# Reading a Lysine-Rich Helical Surface: A Binder Tutorial

How does a small protein hold a surface that is greasy in one spot and charged almost everywhere else? That is the problem here. The target, a hemerythrin-like domain-containing protein from Eubacteriales, offers a small hydrophobic patch ringed by lysines, with acidic and polar side chains close by. A binder must cover the patch and also find partners for the charges.

Target sequence: MNLLSYLEQHKSIGSEIDQIKEIIKRNDFEEHVDEIAHHINTLAGKLKIHLLNEDKYLYPNLKESKDNNVSHLAKEYQDEMGDLALEFTNFKDKYNTKSKLFINKLDFRSEIDVIIRKIENRIKKEENGIYKLIS

Starting binder, a 91-residue minibinder: QELTPAEYFVAYFGGSGAYDEELAEAFANGDVERGASVLAELEDEELDQVILDNAASFAGDFPAFNEDLAEAFIEFQQVVLRLARRERRRR

The two are predicted to dock like this:
Amino acid sequence: MNLLSYLEQHKSIGSEIDQIKEIIKRNDFEEHVDEIAHHINTLAGKLKIHLLNEDKYLYPNLKESKDNNVSHLAKEYQDEMGDLALEFTNFKDKYNTKSKLFINKLDFRSEIDVIIRKIENRIKKEENGIYKLIS
Amino acid sequence: QELTPAEYFVAYFGGSGAYDEELAEAFANGDVERGASVLAELEDEELDQVILDNAASFAGDFPAFNEDLAEAFIEFQQVVLRLARRERRRR
């Protein structure tokens, strides 16, 4: 199976996450809330594309695999994807404009850390698990 | 198997902002009147965020391997940006 486009989407998501991390490290973080909100919206678009491709094309094929290890992992991974998508949508809606981010800024650092870690853990889980089994 | 250009366009722009799914669907279907109606319903800060988001370049994400997709994104952004700026000026 050709995983090239899925791996490129992982790299694109990771690059966007890295840009967000660099901005929120700055002492002048609050002067860049509109830039941060823009990056959150960009991450949302990249993540939506990736999850939709996996849900529509990758995981349906893997769930029908004759390899029981692959089919069982695919079912587990797809079930978990729905929860992550919902959590990210709620996060995005809370922070995706300058005013929303500024009003909620006291919660932002902890909440962005949590959602980034979940996205990064999902990517690692896929690359180290089911992607290796089918590569 | 990948998303079609239309599916990719709607999913990407529909996922990137507070009201972008309805906006992306309207403009992806060429429904400029519906798109303008969605923009008119946005609060000033939401409209300003749409302007910022669509003024930014996505060229680094797509041009190396999908020129048609990159062109579609640029055309979409130009239409959204033009109408959003017109709405902002009307206010």
């Amino acid at each position: 199976m050709n995983l090239l486009s899925y791996l490129e989407q992982h790299k694109s998501i990771g690059s966007e996450i890295d840009q967000i991390k660099e901005i929120i490290k700055r002492n002048d973080f609050e002067e860049h809330v509109d830039e941060i909100a823009h990056h959150i919206n960009t991450l949302a678009g990249k993540l939506k594309i990736h999850l939709l491709n996996e849900d529509k094309y990758l995981y349906p094929n893997l769930k029908e695999s004759k390899d029981n290890n692959v089919s069982h992992l695919a079912k587990e991974y797809q079930d978990e994807m729905g929860d992550l998508a919902l959590e990210f949508t709620n996060f995005k809606d809370k922070y995706n404009t300058k005013s929303k981010l500024f009003i909620n800024k006291l919660d932002f650092r902890s909440e962005i850390d949590v959602i980034i870690r979940k996205i990064e853990n999902r990517i690692k889980k896929e690359e180290n698990g089911i992607y290796k089994l089918i590569s | 198997q990948e998303l079609t250009p239309a599916e990719y366009f709607v999913a990407y722009f529909g996922g990137s902002g507070a009201y972008d799914e309805e906006l992306a669907e309207a403009f992806a279907n060429g429904d400029v009147e519906r798109g303008a109606s969605v923009l008119a319903e946005l609060e000033d800060e939401e409209l300003d965020q749409v302007i910022l988001d669509n003024a930014a370049s996505f060229a680094g994400d797509f041009p190396a391997f999908n020129e048609d997709l990159a062109e579609a994104f640029i055309e979409f952004q130009q239409v959204v940006l033009r109408l959003a700026r017109r709405e902002r000026r009307r206010r």

In the starting model, the binder's Tyr8, Ala11 and Tyr12, all on helix 1, lie against the target's Ile49. Leu3 covers the target's Leu52, Asn53 and Tyr57. On helix 4, Asp53 hydrogen-bonds to the target's His38 and Asn41, while Glu45 and Gln49 reach the stretch from Thr97 to Ser99. Two salt bridges, Glu7 to Lys56 and Asp61 to Lys46, answer the target's positive charge.

Every structure and outcome below is computed; nothing has been tested at the bench. Each variant is compared with the incumbent, the best design so far.

## The Lys98 Edge and the Leu52 Patch

How does the G17Y + E46Q + Q49R variant stack up against the incumbent on predicted binding?

Prediction: Far behind it, so the incumbent stays. In the incumbent, helix 4's Gln49 packs on the target's Thr97 and its side chain hydrogen-bonds to the backbone of Lys98. Gly17, in a loop, only grazes the target, and Glu46 has no lasting contact. The variant's interface isn't modelled with confidence. Arg49 would bring positive charge towards Lys98, a plausible but unisolated handicap.

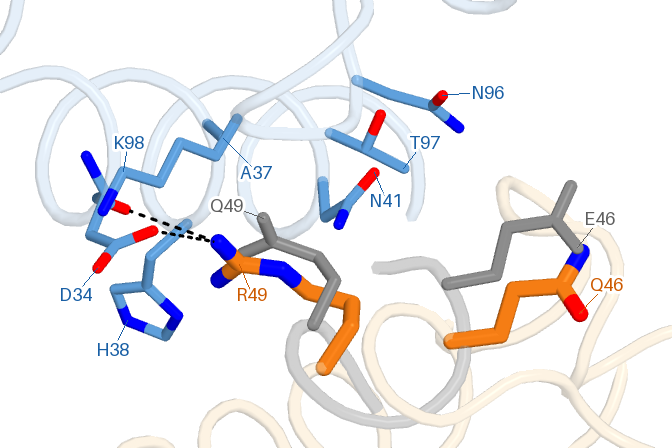
Q49R and E46Q near the target's Thr97 and Lys98, with old side chains in gray, new ones in orange and target residues in blue. Throughout, dashed lines are the polar contacts of just the one model drawn; the text follows the consensus of the predictions, so the two can differ.

Does L3V + E45A + D61G confer improved recognition of the target?

Prediction: No, recognition worsens, and the incumbent is kept. Three working side chains shrink at once. Loop residue Leu3 covers Leu52, Asn53 and Tyr57; Glu45 hydrogen-bonds to Thr97 and Ser99; Asp61 forms a salt bridge with Lys46. The model can't place the replacements reliably. Ala45 and Gly61 have no charged group to offer, which probably contributes.

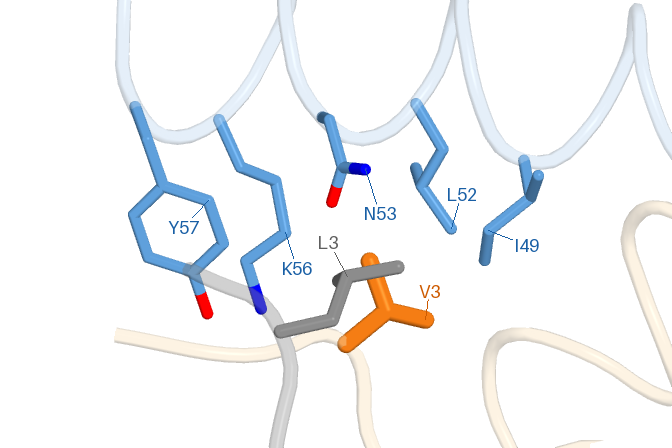
L3V beside the target's Leu52, Asn53 and Tyr57.

## The Asn41 Corner

Does the Y8P + S16E + F58M variant retain less predicted affinity for the target than the incumbent?

Prediction: Yes, it retains far less, and the incumbent stands. Tyr8 packs on Ile49 from helix 1, and loop residue Ser16 touches Asn41, also bonding to it through its backbone. Phe58 has no steady contact in this pose. The variant's own contacts are too uncertain to read. One likely factor is that Pro8 lacks the aromatic ring that Tyr8 lays on Ile49.

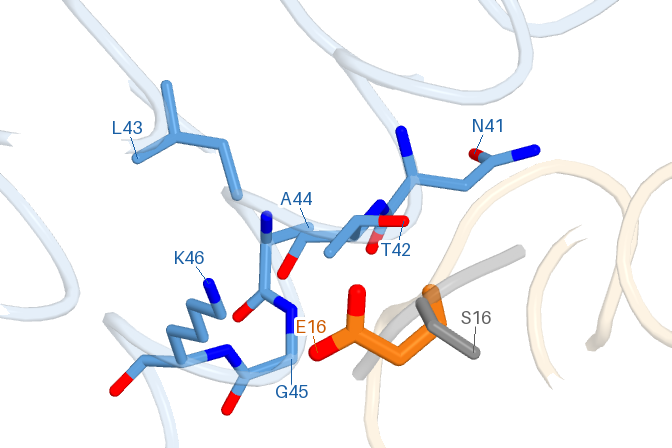
S16E, laid onto the earlier design's pose, near the target's Asn41 and Thr42.

How does the S16G + A18K + D53N variant stack up against the incumbent on predicted binding?

Prediction: Far behind it; nothing is carried forward. Ser16 again loses its side chain, this time to glycine. Asp53 on helix 4, which hydrogen-bonds to His38 and Asn41, becomes its neutral counterpart. Ala18, on helix 2, merely brushes Asn96. No trustworthy interface emerges for the variant. Lys18 would add positive charge close to Lys92 and Lys100, which may be unwelcome.

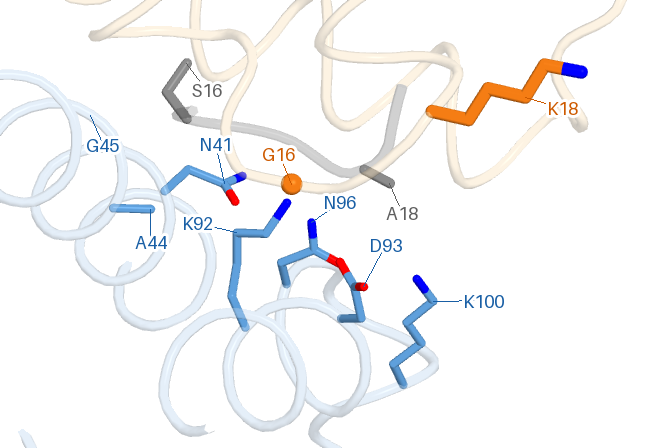
S16G and A18K, laid onto the earlier design's pose, near the target's Asn41, Lys92, Asn96 and Lys100.

## The Ile49 Face and Asp34

Does Y12V + L52R + F65Q confer improved recognition of the target?

Prediction: Yes, recognition improves by a large margin, and this variant becomes the incumbent. On helix 1, Val12 still packs on Gly45 and Ile49 but gives up Tyr12's contact with Lys46. On helix 4, Leu52 only packed on Asp34; Arg52 forms a salt bridge with it and also packs on His38. Gln65 lightly touches Ser5, where Phe65 had no steady contact.

The whole pose shifts too. Tyr8 now reaches Leu52, Ala11 packs on Lys48, and Gly15's backbone bonds to Lys92, while Gln1 leaves Tyr57 and Ser16 leaves Asn41. Opposite charges at Arg52 and Asp34 offer an attractive explanation, though the three mutations are not separated.

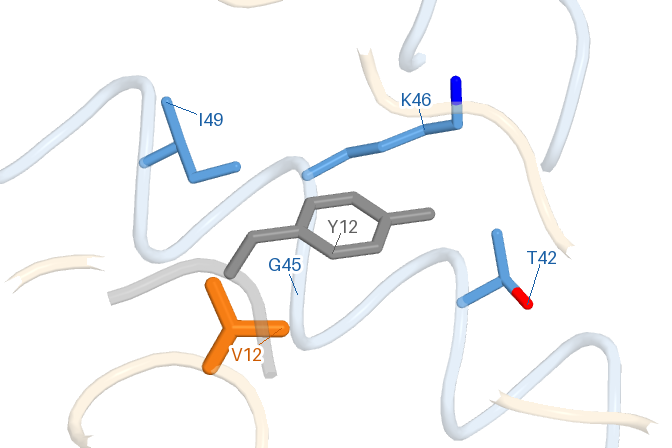
Y12V against the target's Gly45, Lys46 and Ile49.

## His38, Asn41 and the Lys92 Loop

Does the G14P + D53N + R86E variant retain less predicted affinity for the target than the incumbent?

Prediction: Yes, far less, so the incumbent remains. Asn53 keeps its hydrogen bond to His38 and its packing on Asn41, but loses the hydrogen bond to Asn41. Neither version of position 14 or 86 makes steady contact. Elsewhere, Gly15 lets go of Lys92, Gln49 loses the backbone of Asn96, and Arg52's salt bridge with Asp34 disappears. Losing Asp53's negative charge may matter, but the damage spreads well beyond that residue.

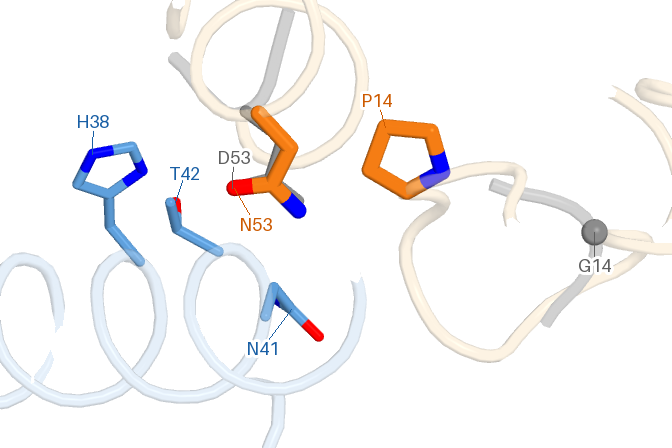
D53N and G14P near the target's His38, Asn41 and Thr42.

How does the E46D + D53N + F62L variant stack up against the incumbent on predicted binding?

Prediction: Far behind it; the incumbent holds its place. Asp53 bonds to His38 and Asn41, and Phe62, in the loop after helix 4, packs on Ile49. Glu46 has no steady partner. The variant's contacts can't be assigned with confidence. Leu62 would still be hydrophobic but not aromatic, so a poorer cover for Ile49 is one possibility.

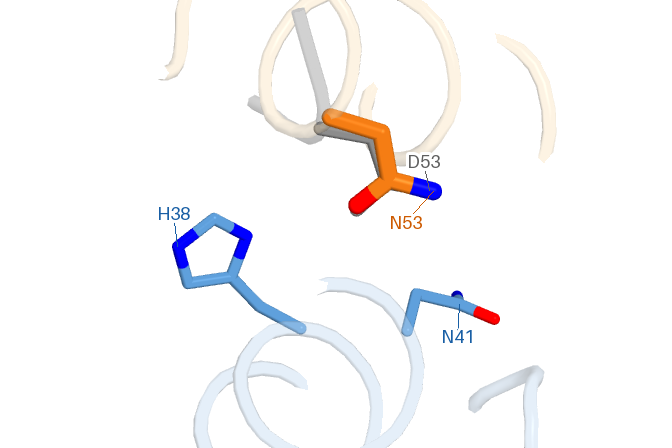
D53N beside the target's His38 and Asn41.

Does G14P + Y19D + L69M confer improved recognition of the target?

Prediction: No, recognition worsens greatly, and the incumbent is unchanged. Here the contacts give little help: Gly14 in its loop, Tyr19 on helix 2 and Leu69 on helix 5 all lack steady target contact beforehand, and the variant's pose is unreliable. The cause stays open.

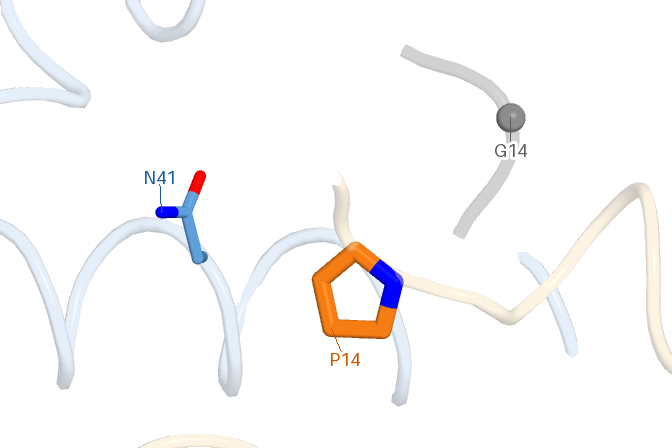
G14P, laid onto the earlier design's pose, near the target's Asn41.

Does the G14P + E45D + A64D variant retain less predicted affinity for the target than the incumbent?

Prediction: Yes, far less, and the incumbent carries on. Pro14 actually gains packing on Asn41. Asp45, however, loses Glu45's contact with Lys98, perhaps because its side chain is shorter. Position 64 grazes Ser5 before and after, and Gly15's backbone bond to Lys92 is gone. These modest changes don't fully account for so large a drop.

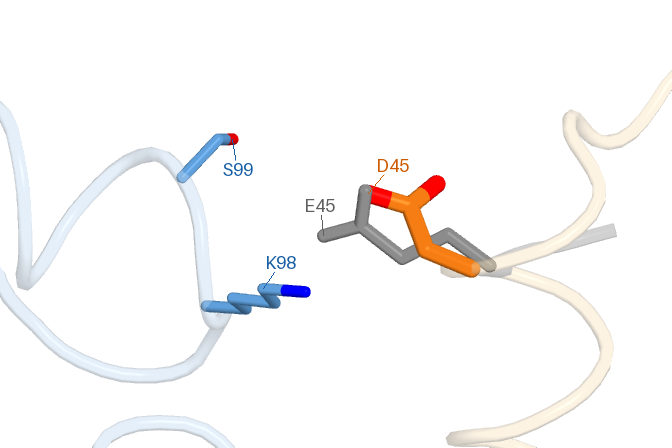
E45D near the target's Lys98 and Ser99.

## The Lys46 and Ile49 Centre

How does the E45D + Q49E + D61H variant stack up against the incumbent on predicted binding?

Prediction: Far behind it, with no change of incumbent. Asp61 is a busy loop residue: it forms a salt bridge with Lys46, hydrogen-bonds to Ser12, packs on Lys46 and Ile49, and uses its backbone to reach Asn53. Gln49 bonds to the backbone of Asn96, and Glu45 packs on Lys98. None of the replacements is placed convincingly. Histidine lacks aspartate's negative charge, so a weaker match to Lys46 is a reasonable inference.

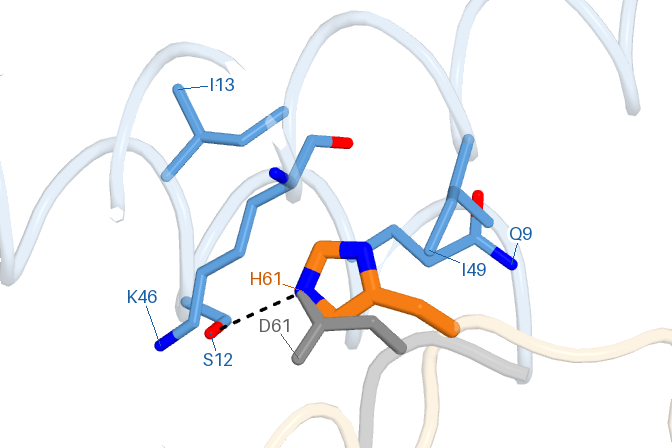
D61H among the target's Ser12, Lys46 and Ile49.

Does Q1S + F58H + F62Q confer improved recognition of the target?

Prediction: No, recognition is much worse, and the incumbent survives. In its current pose, loop residue Phe58 packs on Thr42, Gly45, Lys46 and Ile49, with Phe62 also on Ile49. Gln1 bonds to Lys56 through its backbone. The variant yields no dependable picture of the new contacts. Both phenylalanines give way to more polar side chains, which probably suit Ile49 less well.

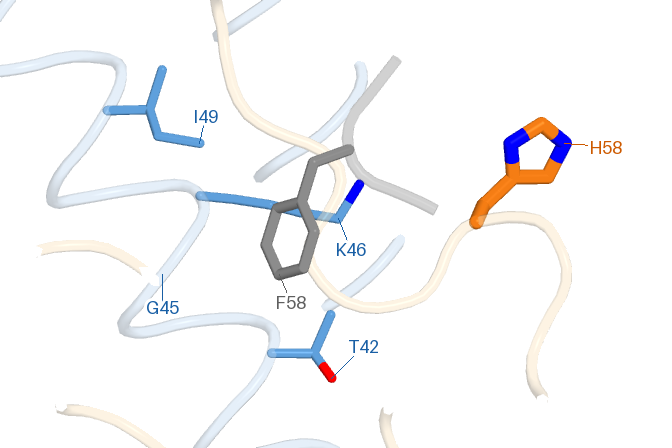
F58H, laid onto the earlier design's pose, near the target's Thr42, Gly45, Lys46 and Ile49.

Does the Y8E + E45K + F58Y variant retain less predicted affinity for the target than the incumbent?

Prediction: Yes, far less; the incumbent is retained. Tyr8 packs on Ile49 and Leu52 and hydrogen-bonds to Asn53, while Glu45 lies against Lys98. The new contacts cannot be read confidently. Glu8 would set a charge against the hydrophobic patch, a likely penalty. Tyr58 keeps an aromatic ring, but its own effect can't be separated out.

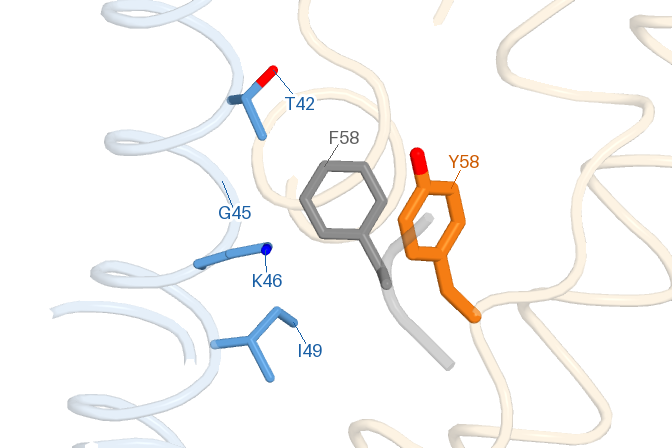
F58Y beside the target's Thr42, Gly45, Lys46 and Ile49.

How does the V12Q + G15D + F58D variant stack up against the incumbent on predicted binding?

Prediction: Far behind it, leaving the incumbent in place. Val12 packs on Gly45 and Ile49, Phe58 covers that same area, and Gly15's backbone bonds to Lys92. The variant's arrangement remains unresolved. Two hydrophobic side chains next to Ile49 become polar or charged, which plausibly undermines the centre.

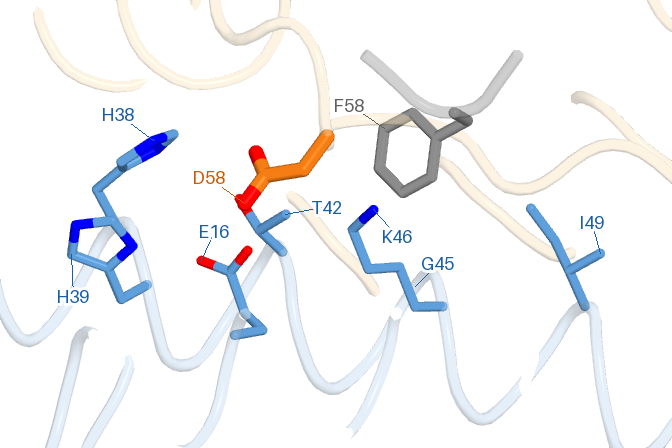
F58D, laid onto the earlier design's pose, near the target's Thr42, Lys46 and Ile49.

## The Asn53 End and the Outer Edges

Does Q1E + Y8F + A28E confer improved recognition of the target?

Prediction: No, recognition worsens by a wide margin, and the incumbent stays. Phe8 still packs on Ile49 and Leu52 but loses the hydrogen bond to Asn53, as expected without tyrosine's hydroxyl. Glu1 loses the backbone bond to Lys56, and position 28 has no steady contact either way. Ala11 leaves Lys48 and Val12 leaves Ile49. Gly14, Glu45 and Asn66 gain hydrogen bonds to Lys92, the backbone of Ser99 and Asn53, without rescuing the prediction.

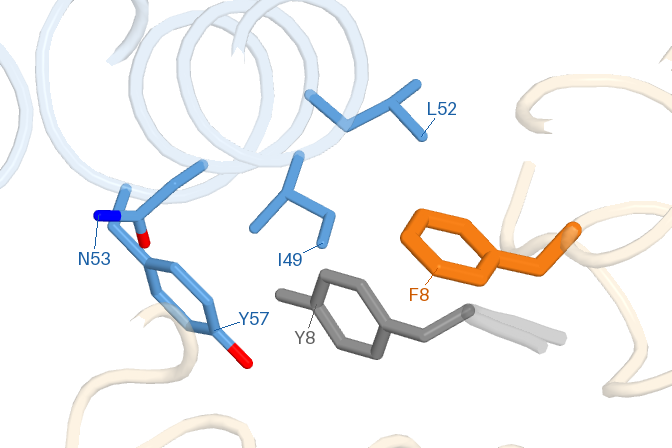
Y8F near the target's Ile49, Leu52 and Asn53.

Does the E45D + F62L + P63A variant retain less predicted affinity for the target than the incumbent?

Prediction: Yes, far less, so the incumbent persists. Asp45 swaps Lys98 for Ser99, packing on it and bonding to its backbone. Leu62 still packs on Ile49, and Ala63 loses Pro63's faint touch on Ser5 and Asn53. Arg52 gains Glu35 and Gln65 gains Gln9, but Ala11 loses Lys48, Val12 loses Gly45 and Gln49 loses the backbone of Asn96. The missing aromatic ring at 62 may contribute; the mixed contacts settle nothing.

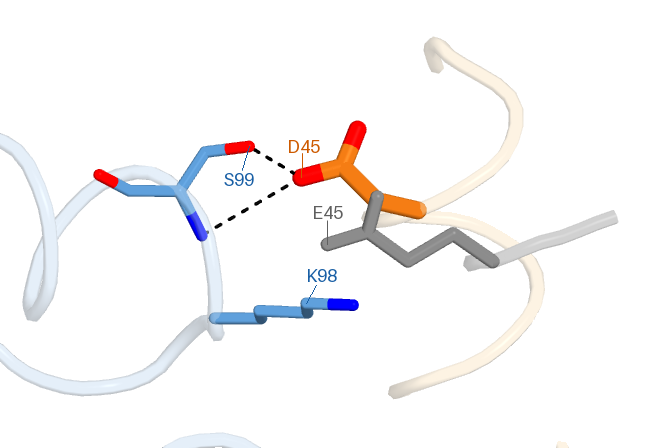
E45D beside the target's Lys98 and Ser99.

How does the E2P + E45D + G60D variant stack up against the incumbent on predicted binding?

Prediction: Ahead of it, by a clear step, making this the new incumbent. Pro2 keeps a light touch on Tyr57 but not on Lys56. Asp45 loses Lys98, and Asp60 adds Ser12 to its slight contacts with Glu8 and Gln9. Tyr8 gains packing on Asn53 and Pro63 on Ser5, while Gly15 loses Lys92. These small shifts don't clearly explain the gain. They do show that E45D can be tolerated in company.

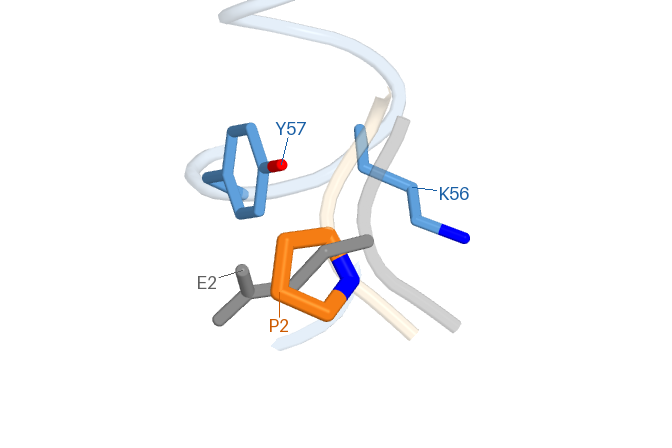
E2P near the target's Lys56 and Tyr57.

Does A56D + D68E + L81A confer improved recognition of the target?

Prediction: No, recognition is far worse, and the incumbent is kept. Asp56 gains a hydrogen bond to His38, where Ala56 only grazed His38 and Thr42. Positions 68 and 81, on helix 5, have no steady contact before or after. The pose moves: Asp45 bonds to Thr97 and Ser99 and Gln49 packs on Thr97, but Leu3's backbone loses Tyr57, Tyr8 loses Asn53 and Val12 loses Gly45. The lost contacts fit the decline without showing which mutation starts it.

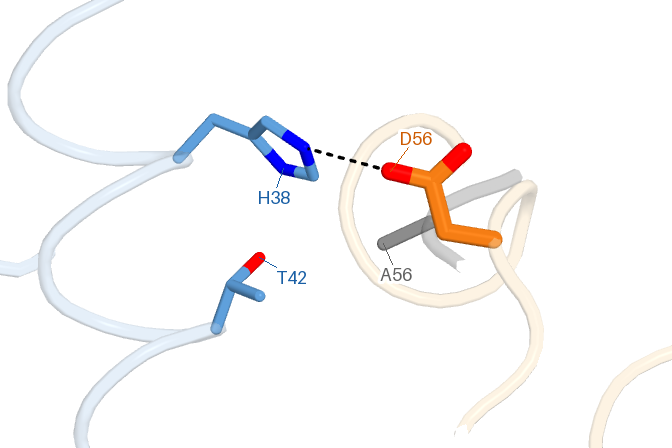
A56D near the target's His38 and Thr42.

## The Whole Interface

The best design is the E2P + E45D + G60D variant, which also carries Y12V + L52R + F65Q. It is predicted to be far better than the start, with a confidently modelled interface.

Final binder: QPLTPAEYFVAVFGGSGAYDEELAEAFANGDVERGASVLAELEDDELDQVIRDNAASFADDFPAQNEDLAEAFIEFQQVVLRLARRERRRR

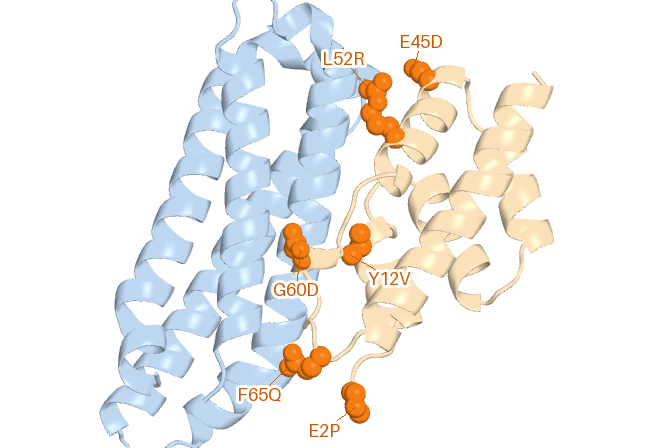
The whole final complex, with the target in pale blue, the binder in pale orange and the side chains that differ from the start as orange spheres.

## What This Target Wants

The predictions favor a hydrophobic centre over Ile49. Phe58 and Phe62 supply aromatic cover, and every variant replacing either falls far behind, though always alongside other mutations. Val12 suits the same area, where a smaller hydrophobic side chain accompanies the largest gain. Tyr8 combines packing on Ile49 and Leu52 with a hydrogen bond to Asn53; proline, glutamate and phenylalanine all appear in losing variants. Leu3 adds cover at Leu52.

Around that centre, charge should be matched. Asp61 answers Lys46, and Arg52 answers Asp34. Asp53 serves His38 and Asn41, and asparagine there never appears in a winning variant. Gln49 is best left alone on present evidence, since both arginine and glutamate accompany large losses.

The predictions advise against polar or charged replacements at the centre, and against proline at position 14, which recurs in losing variants without a clear contact-based reason. Position 45 needs more caution: aspartate appears in both losing and winning company. Nor does one new hydrogen bond guarantee progress, as A56D shows. The computed interface seems to depend on keeping the whole pose together.